The starting design was a 72-residue minibinder against a tetratricopeptide repeat protein from Microbulbifer.

Target: MNLRYLCANHRQWLIDNTDRAEQAWLDWMERGRMLCEEGNHSEAIPYLGCAFDVAGMLLTREWPSYAVSATRFSDSAAQLMAAYRNQGDEKHHHYLLVGASSVLARQLGDRDKQQLAADCISALYSDGDGKPELLLAGEKPVSHGGASLQLH

Starting design: SRSSKQLFEDAVEHARLMAPELSQDTFAILAAILYKLLPEEYKEEFMEEMRKIAKENGFDPDEVEKQIRRLA

Here is the predicted structure of the unmutated complex.
Amino acid sequence: MNLRYLCANHRQWLIDNTDRAEQAWLDWMERGRMLCEEGNHSEAIPYLGCAFDVAGMLLTREWPSYAVSATRFSDSAAQLMAAYRNQGDEKHHHYLLVGASSVLARQLGDRDKQQLAADCISALYSDGDGKPELLLAGEKPVSHGGASLQLH
Amino acid sequence: SRSSKQLFEDAVEHARLMAPELSQDTFAILAAILYKLLPEEYKEEFMEEMRKIAKENGFDPDEVEKQIRRLA
Repeated sequence: MNLRYLCANHRQWLIDNTDRAEQAWLDWMERGRMLCEEGNHSEAIPYLGCAFDVAGMLLTREWPSYAVSATRFSDSAAQLMAAYRNQGDEKHHHYLLVGASSVLARQLGDRDKQQLAADCISALYSDGDGKPELLLAGEKPVSHGGASLQLH
Repeated sequence: SRSSKQLFEDAVEHARLMAPELSQDTFAILAAILYKLLPEEYKEEFMEEMRKIAKENGFDPDEVEKQIRRLA
């Protein structure tokens, strides 16, 4: 994935403390979502982009769990994709779809992660429809709906 | 809203990008996810593309197709 929204110093500051990174993710997602609801997609993109970068870093660490980090990563990707689509930027939308789905696809070989990764990929291709909802750390996702692949 | 053709093109590009990084079995799982998402009219063309990609990456295209159909 070649898109980067955080500068190197900011990434280092967040990597050193996962609680700080999680709080930054929450704050940036809230701000980006509010701006999108106001129709300010151009202004939302930097916030959603920073959230996406942080979510990717947290996913690599599986913090606080694979389920939470994968769901947050997928949510950040979907919100950022929607913002670019609303700006008519189909190139960034496409790049994020393939790139974020590719990150998740690397987990399809792990039986414990396979179903959630598949559900997240399916949700991204459906523009967020039917994706697992894992609210705010520690809640278990219950989404198996829609056209999700059933691997069992 | 993404057109059916654009969805097909994105799915093929995704599979092509990932194939060098995945095992045959994992590639088949990804391809099955994408196959299930596609409109029926694109499914056989998609299968032909997955067979081509499999062959390019040293996978057995017949086995990959069998795995995709079983998983989908």

Two binder helices lay against a helical face of the target. On the first, Asp10 and Glu13 hydrogen-bonded to target His94, His14 to target Ser102 and Tyr125, and Glu21 formed a salt bridge with target Arg106. The second presented mostly hydrophobic side chains to target Ala105, Leu108, Ala118 and Tyr125.

All structures and binding effects here were a model's predictions, presumably reasonable but never measured. Each candidate was made from, and compared with, the best design so far, called the template. Residues numbered above 72 belong to the target, and all others named belong to the binder.

## Candidate 1

With phenylalanine in place of Thr26 and serine in place of Ile29, the predicted effect was strongly negative. Both original residues had rested against target Leu108, and the model could no longer place the binder reliably. The ring may have crowded that patch, or the small, polar serine may have left it uncovered.

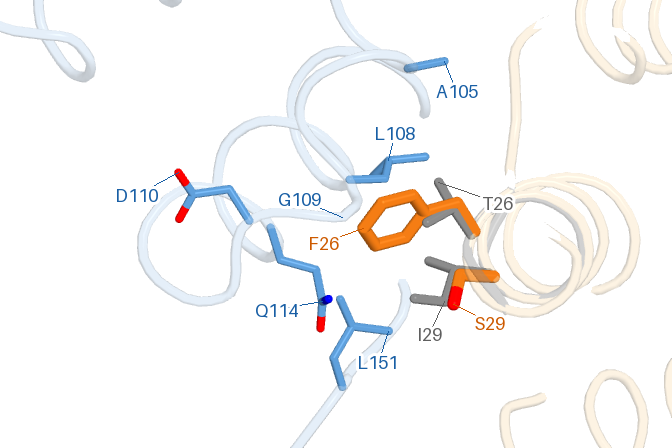
Phe26 and Ser29 overlaid on the template's pose near target Leu108 and Gln114, with old side chains gray, new ones orange and target residues blue. These views use one predicted model apiece and draw its polar contacts as dashes; some don't hold up in repeat predictions, and the text doesn't count them.

## Candidate 2

Arginine in place of both Glu13 and Glu21 made binding much less likely, by the model. Arg13 only grazed target His94 and Val98, losing the hydrogen bond, while Arg21 put a positive charge beside target Arg106 where the salt bridge had been. New contacts from binder Arg2 apparently could not compensate.

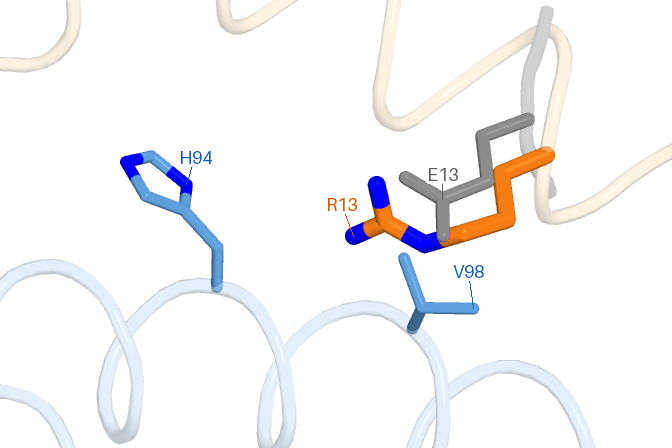
Arginine in place of Glu13, with target His94 and Val98.

## Candidate 3

Tyrosine in place of both Met18 and Lys36 was expected to hurt badly. Met18 had lain against target Ser102 and Ala105, and Lys36 against Leu149. No dependable binding arrangement emerged, perhaps because a rigid ring fitted poorly where a flexible chain had been.

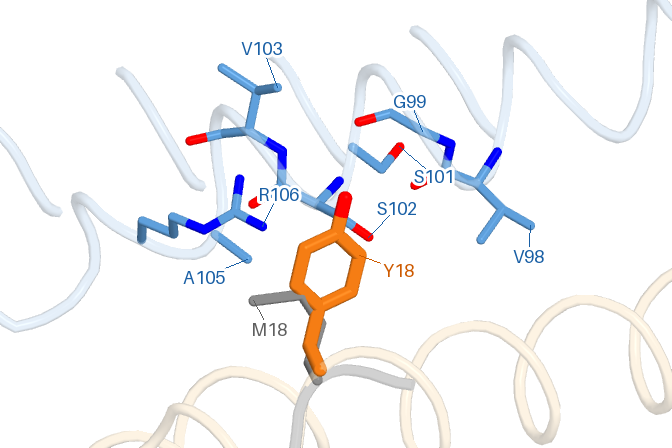
Tyr18 overlaid on the template's pose, near target Ser102, Ala105 and Arg106.

## Candidate 4

Glutamate in place of Asp10 and glutamine in place of Ala11 were predicted to stabilize the complex. Glu10 kept the hydrogen bond and packing with target His94, though it left Leu97. Gln11 reached the ring of target Tyr125, which alanine had hardly met. That added reach may have helped, but the mutations were not tested separately. This candidate became the template.

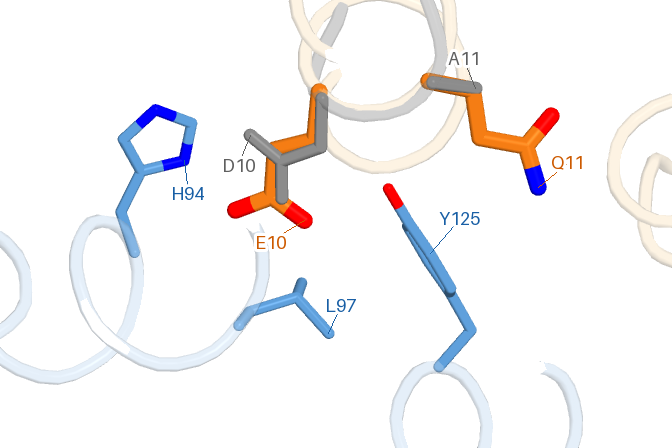
Glu10 and Gln11, with target His94, Leu97 and Tyr125.

## Candidate 5

A candidate with tyrosine in place of Gln6 and threonine in place of Leu37 was predicted to bind far more weakly. Tyr6 gained only a glancing contact with target His94. The shorter Thr37 lost most of leucine's packing against target Ser122 and Tyr125, which may explain why the binder shifted. Binder Arg2 also lost a hydrogen bond to the Tyr125 backbone.

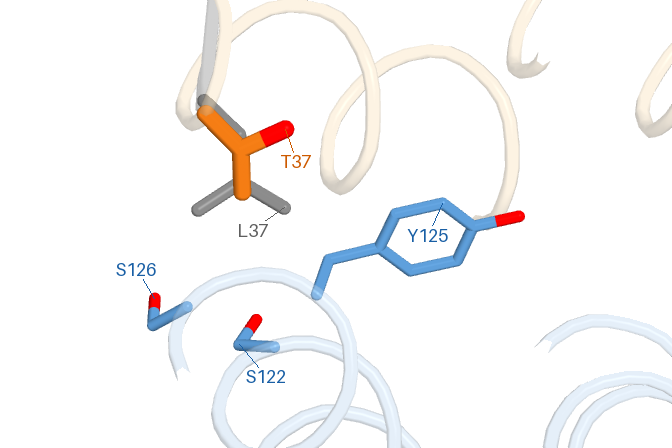
Threonine in place of Leu37, with target Ser122, Tyr125 and Ser126.

## Candidate 6

Aspartate in place of Glu13 and asparagine in place of Glu21 had a strongly negative predicted effect. The binder's position became uncertain. Aspartate kept the charge but may have been too short to reach target His94, and neutral asparagine could not form the salt bridge with Arg106.

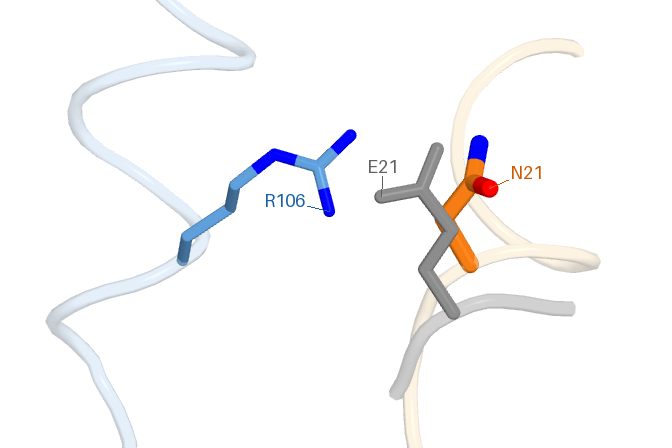
Asparagine in place of Glu21, with target Arg106.

## Candidate 7

Methionine in place of Gln11 and arginine in place of His14 were predicted to destabilize the complex severely. The model found no convincing placement. Both original residues had contacted target Tyr125, and His14 had also fitted against Val98, Ser101 and Ser102. A long, charged arginine plausibly suited this uncharged patch poorly, though methionine could have contributed.

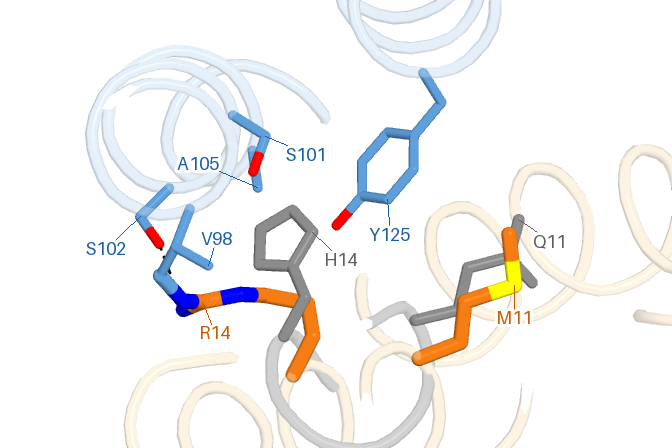
Arg14 and Met11, with target Val98, Ser101, Ser102 and Tyr125.

## Candidate 8

With tyrosine in place of Leu30 and threonine in place of Ile33, the binder was less likely to bind, by the model. Tyr30 kept target Ala105 and Leu108 and added Ile121, while Thr33 kept Ala118 and traded Leu108 for Ile121. On the other helix, His14 lost its packing on target Ser101 and hydrogen bond to Ser102. Hydroxyl groups in this hydrophobic patch, or tyrosine's bulk, may have been costly.

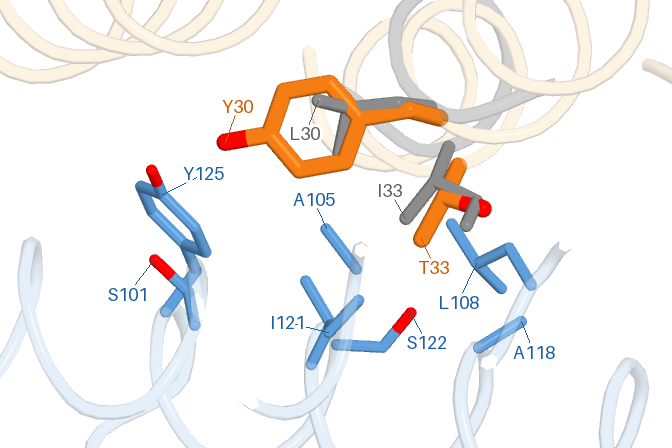
Tyr30 and Thr33, with target Ala105, Leu108, Ala118 and Ile121.

## Candidate 9

Proline in place of Gln11 and valine in place of Ile33 left predicted binding about the same, and the template was kept. Proline, though usually awkward in a helix, still met target Tyr125, while binder Leu7 lost that contact. Val33 touched target Ala118 and Ile121 as Thr33 had, suggesting that a slightly smaller nonpolar residue was tolerable.

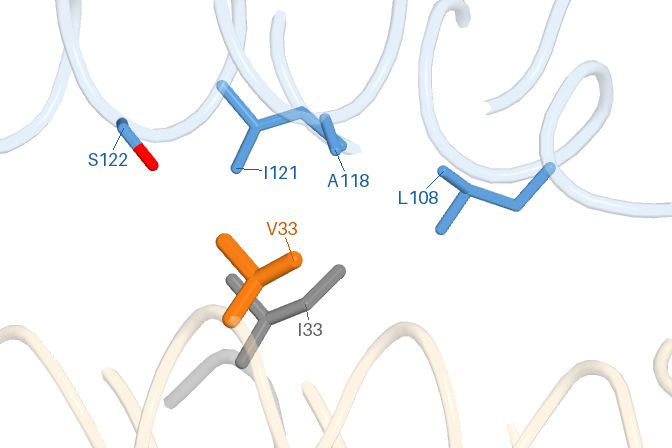
Valine in place of Ile33, with target Leu108, Ala118 and Ile121.

## Candidate 10

Phenylalanine in place of His14 and methionine in place of Ile29 were expected to help. Phe14 gave up histidine's hydrogen bonds and its contact with target Val98, but still lay against Ser101, Ser102 and Tyr125. Met29 moved from target Leu108 to Gln114. Binder Leu30 gained target Ile121 and Ile33 gained Ser122, although Leu7 left Tyr125. Better nonpolar packing may have outweighed the lost bonds, with neither mutation isolated. This candidate became the template.

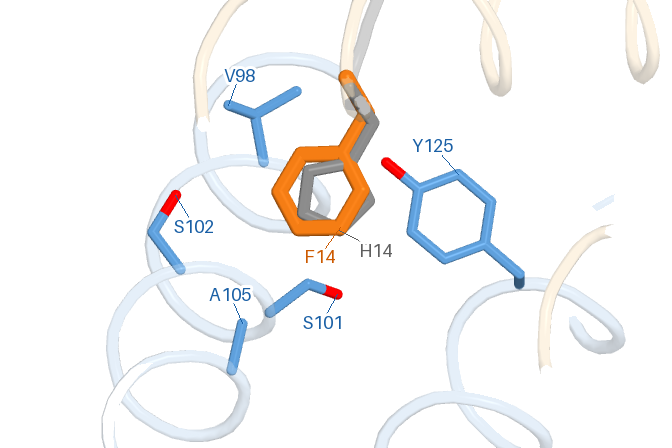
Phenylalanine in place of His14, with the old binder overlaid on the new pose, beside target Ser101, Ser102 and Tyr125.

## Candidate 11

Isoleucine in place of Met29 and alanine in place of Leu37 gave a binder predicted to bind more weakly. Ile29 kept target Gln114 and regained Leu108, whereas Ala37 lost leucine's already faint contacts with Ser122, Tyr125 and Ser126. Losing leucine's bulk may have mattered, but these small contact changes did not clearly explain the result.

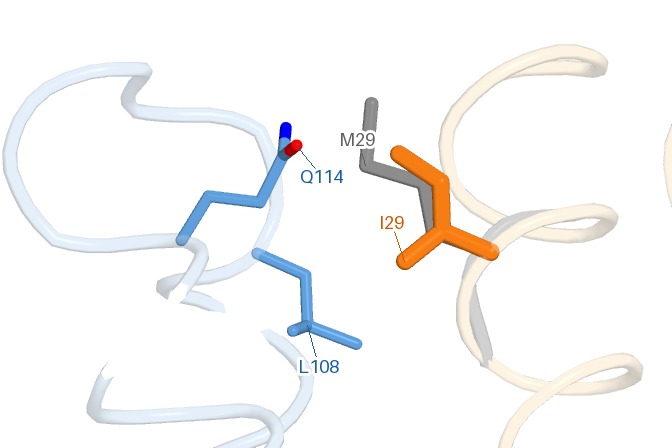
Isoleucine in place of Met29, with target Leu108 and Gln114.

## Candidate 12

For tyrosine in place of both Arg2 and Leu30, the predicted effect was sharply negative. No trustworthy complex resulted. Arg2, in a loop, had hydrogen-bonded to the backbone of target Tyr125, and Leu30 had nestled among Ala105, Leu108 and Ile121. Tyr30 had also appeared in candidate 8, hinting at a poor fit, although losing arginine could have mattered too.

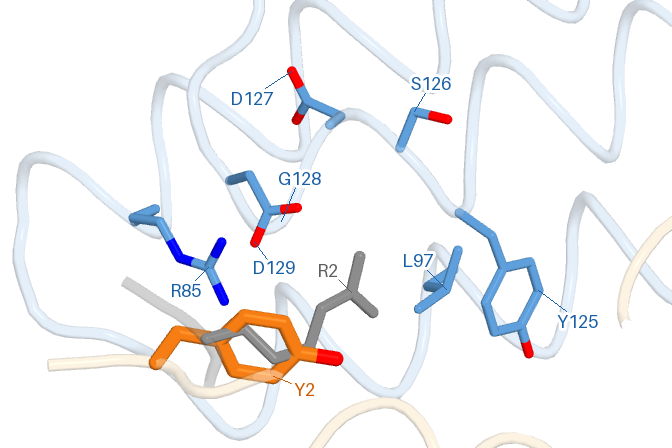
Tyr2 overlaid on the template's pose, near target Arg85, Tyr125 and Asp127.

## Candidate 13

Glutamate in place of Leu17 and alanine in place of Leu30 were expected to hurt greatly. The model did not settle on a binding position. Leu17 had only brushed target Val98 and Ser102, but glutamate could have brought an unpaired charge there. Alanine was probably too small to fill Leu30's hydrophobic site.

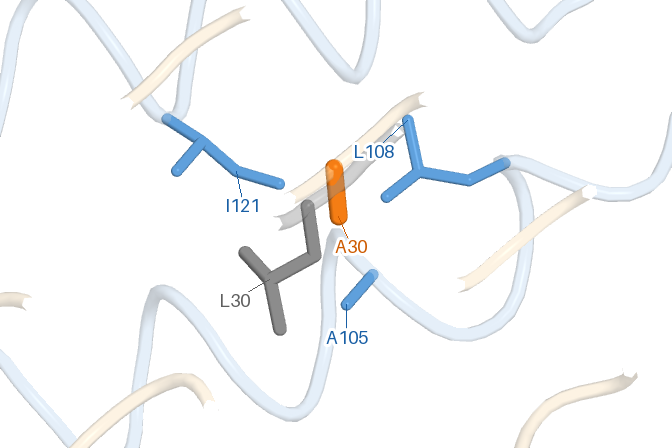
Alanine in place of Leu30, with target Ala105, Leu108 and Ile121.

## Candidate 14

By the model, tyrosine in place of Ser1 and glutamine in place of Met18 made binding far less likely. Tyr1 scarcely reached target Glu90, while Gln18 stayed against Ser102 and added a hydrogen bond to it. However, binder Glu13 lost its hydrogen bond to target His94, and Glu21 kept contact with Arg106 but lost the salt bridge. Those losses may have outweighed the new bond.

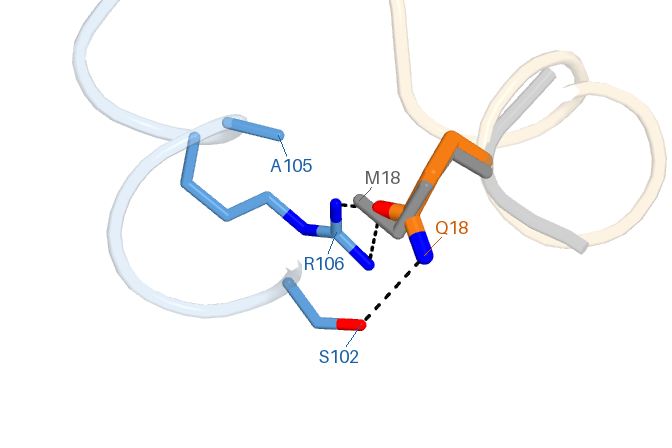
Glutamine in place of Met18, with target Ser102, Ala105 and Arg106.

## Candidate 15

Tyrosine in place of Glu10 and leucine in place of Met29 had an essentially neutral predicted effect, so the template stayed. Tyr10 lay against target His94 as glutamate had, and Leu29 kept Gln114 while adding Leu108. Small gains and losses elsewhere may have balanced, and both positions appeared to allow some variety.

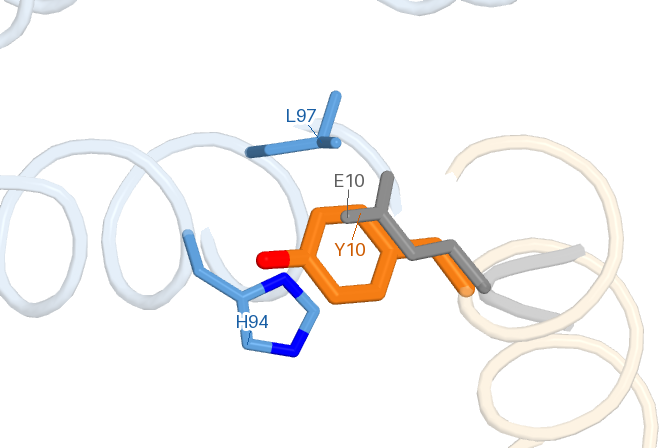
Tyrosine in place of Glu10, with target His94 and Leu97.

## Candidate 16

Tyrosine in place of Thr26 and tryptophan in place of Ile33 were predicted to destabilize the complex greatly. The binder could not be positioned with confidence. Thr26 had touched target Leu108, and Ile33 had sat among Leu108, Ala118, Ile121 and Ser122, so either large ring may have overfilled its site.

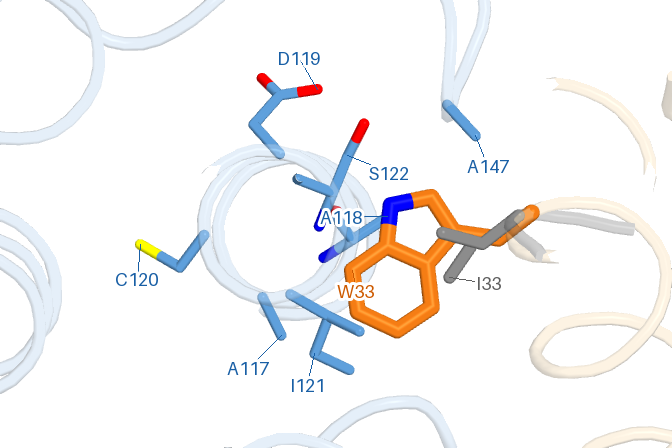
Trp33 overlaid on the template's pose, near target Ala118, Ile121 and Ser122.

## What the predictions favored

The best design was candidate 10, carrying Glu10, Gln11, Phe14 and Met29. It had a confidently modelled interface and was predicted to bind far more tightly than the start.

Final design: SRSSKQLFEEQVEFARLMAPELSQDTFAMLAAILYKLLPEEYKEEFMEEMRKIAKENGFDPDEVEKQIRRLA

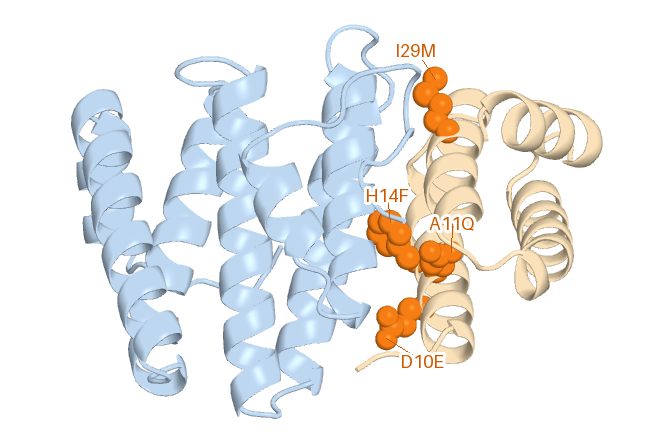
The final complex, with the target pale blue, the binder pale orange and side chains that differ from the start as orange spheres.

Because mutations came in pairs, preferences at single positions remained inferences. On the binder's first helix, the predictions favored phenylalanine at 14 against target Ser101, Ser102 and Tyr125, methionine at 18, and a residue at 11 that reached Tyr125. They also favored glutamates at 13 and 21 for target His94 and Arg106, and arginine in the loop at 2 for the Tyr125 backbone.

On the second helix, they favored a small Thr26 and medium-sized aliphatic residues: Leu30 and isoleucine or valine at 33 over target Ala105, Leu108, Ala118 and Ile121, with Leu34 and Leu37 near Tyr125. Position 29 accepted methionine or leucine, and position 10 glutamate or tyrosine.

The changes to avoid, by these predictions, were aromatic rings at 18, 26, 30 or 33, much smaller residues at 29, 30 or 37, arginine at 14, and any replacement that broke the glutamates' pairings with target His94 and Arg106.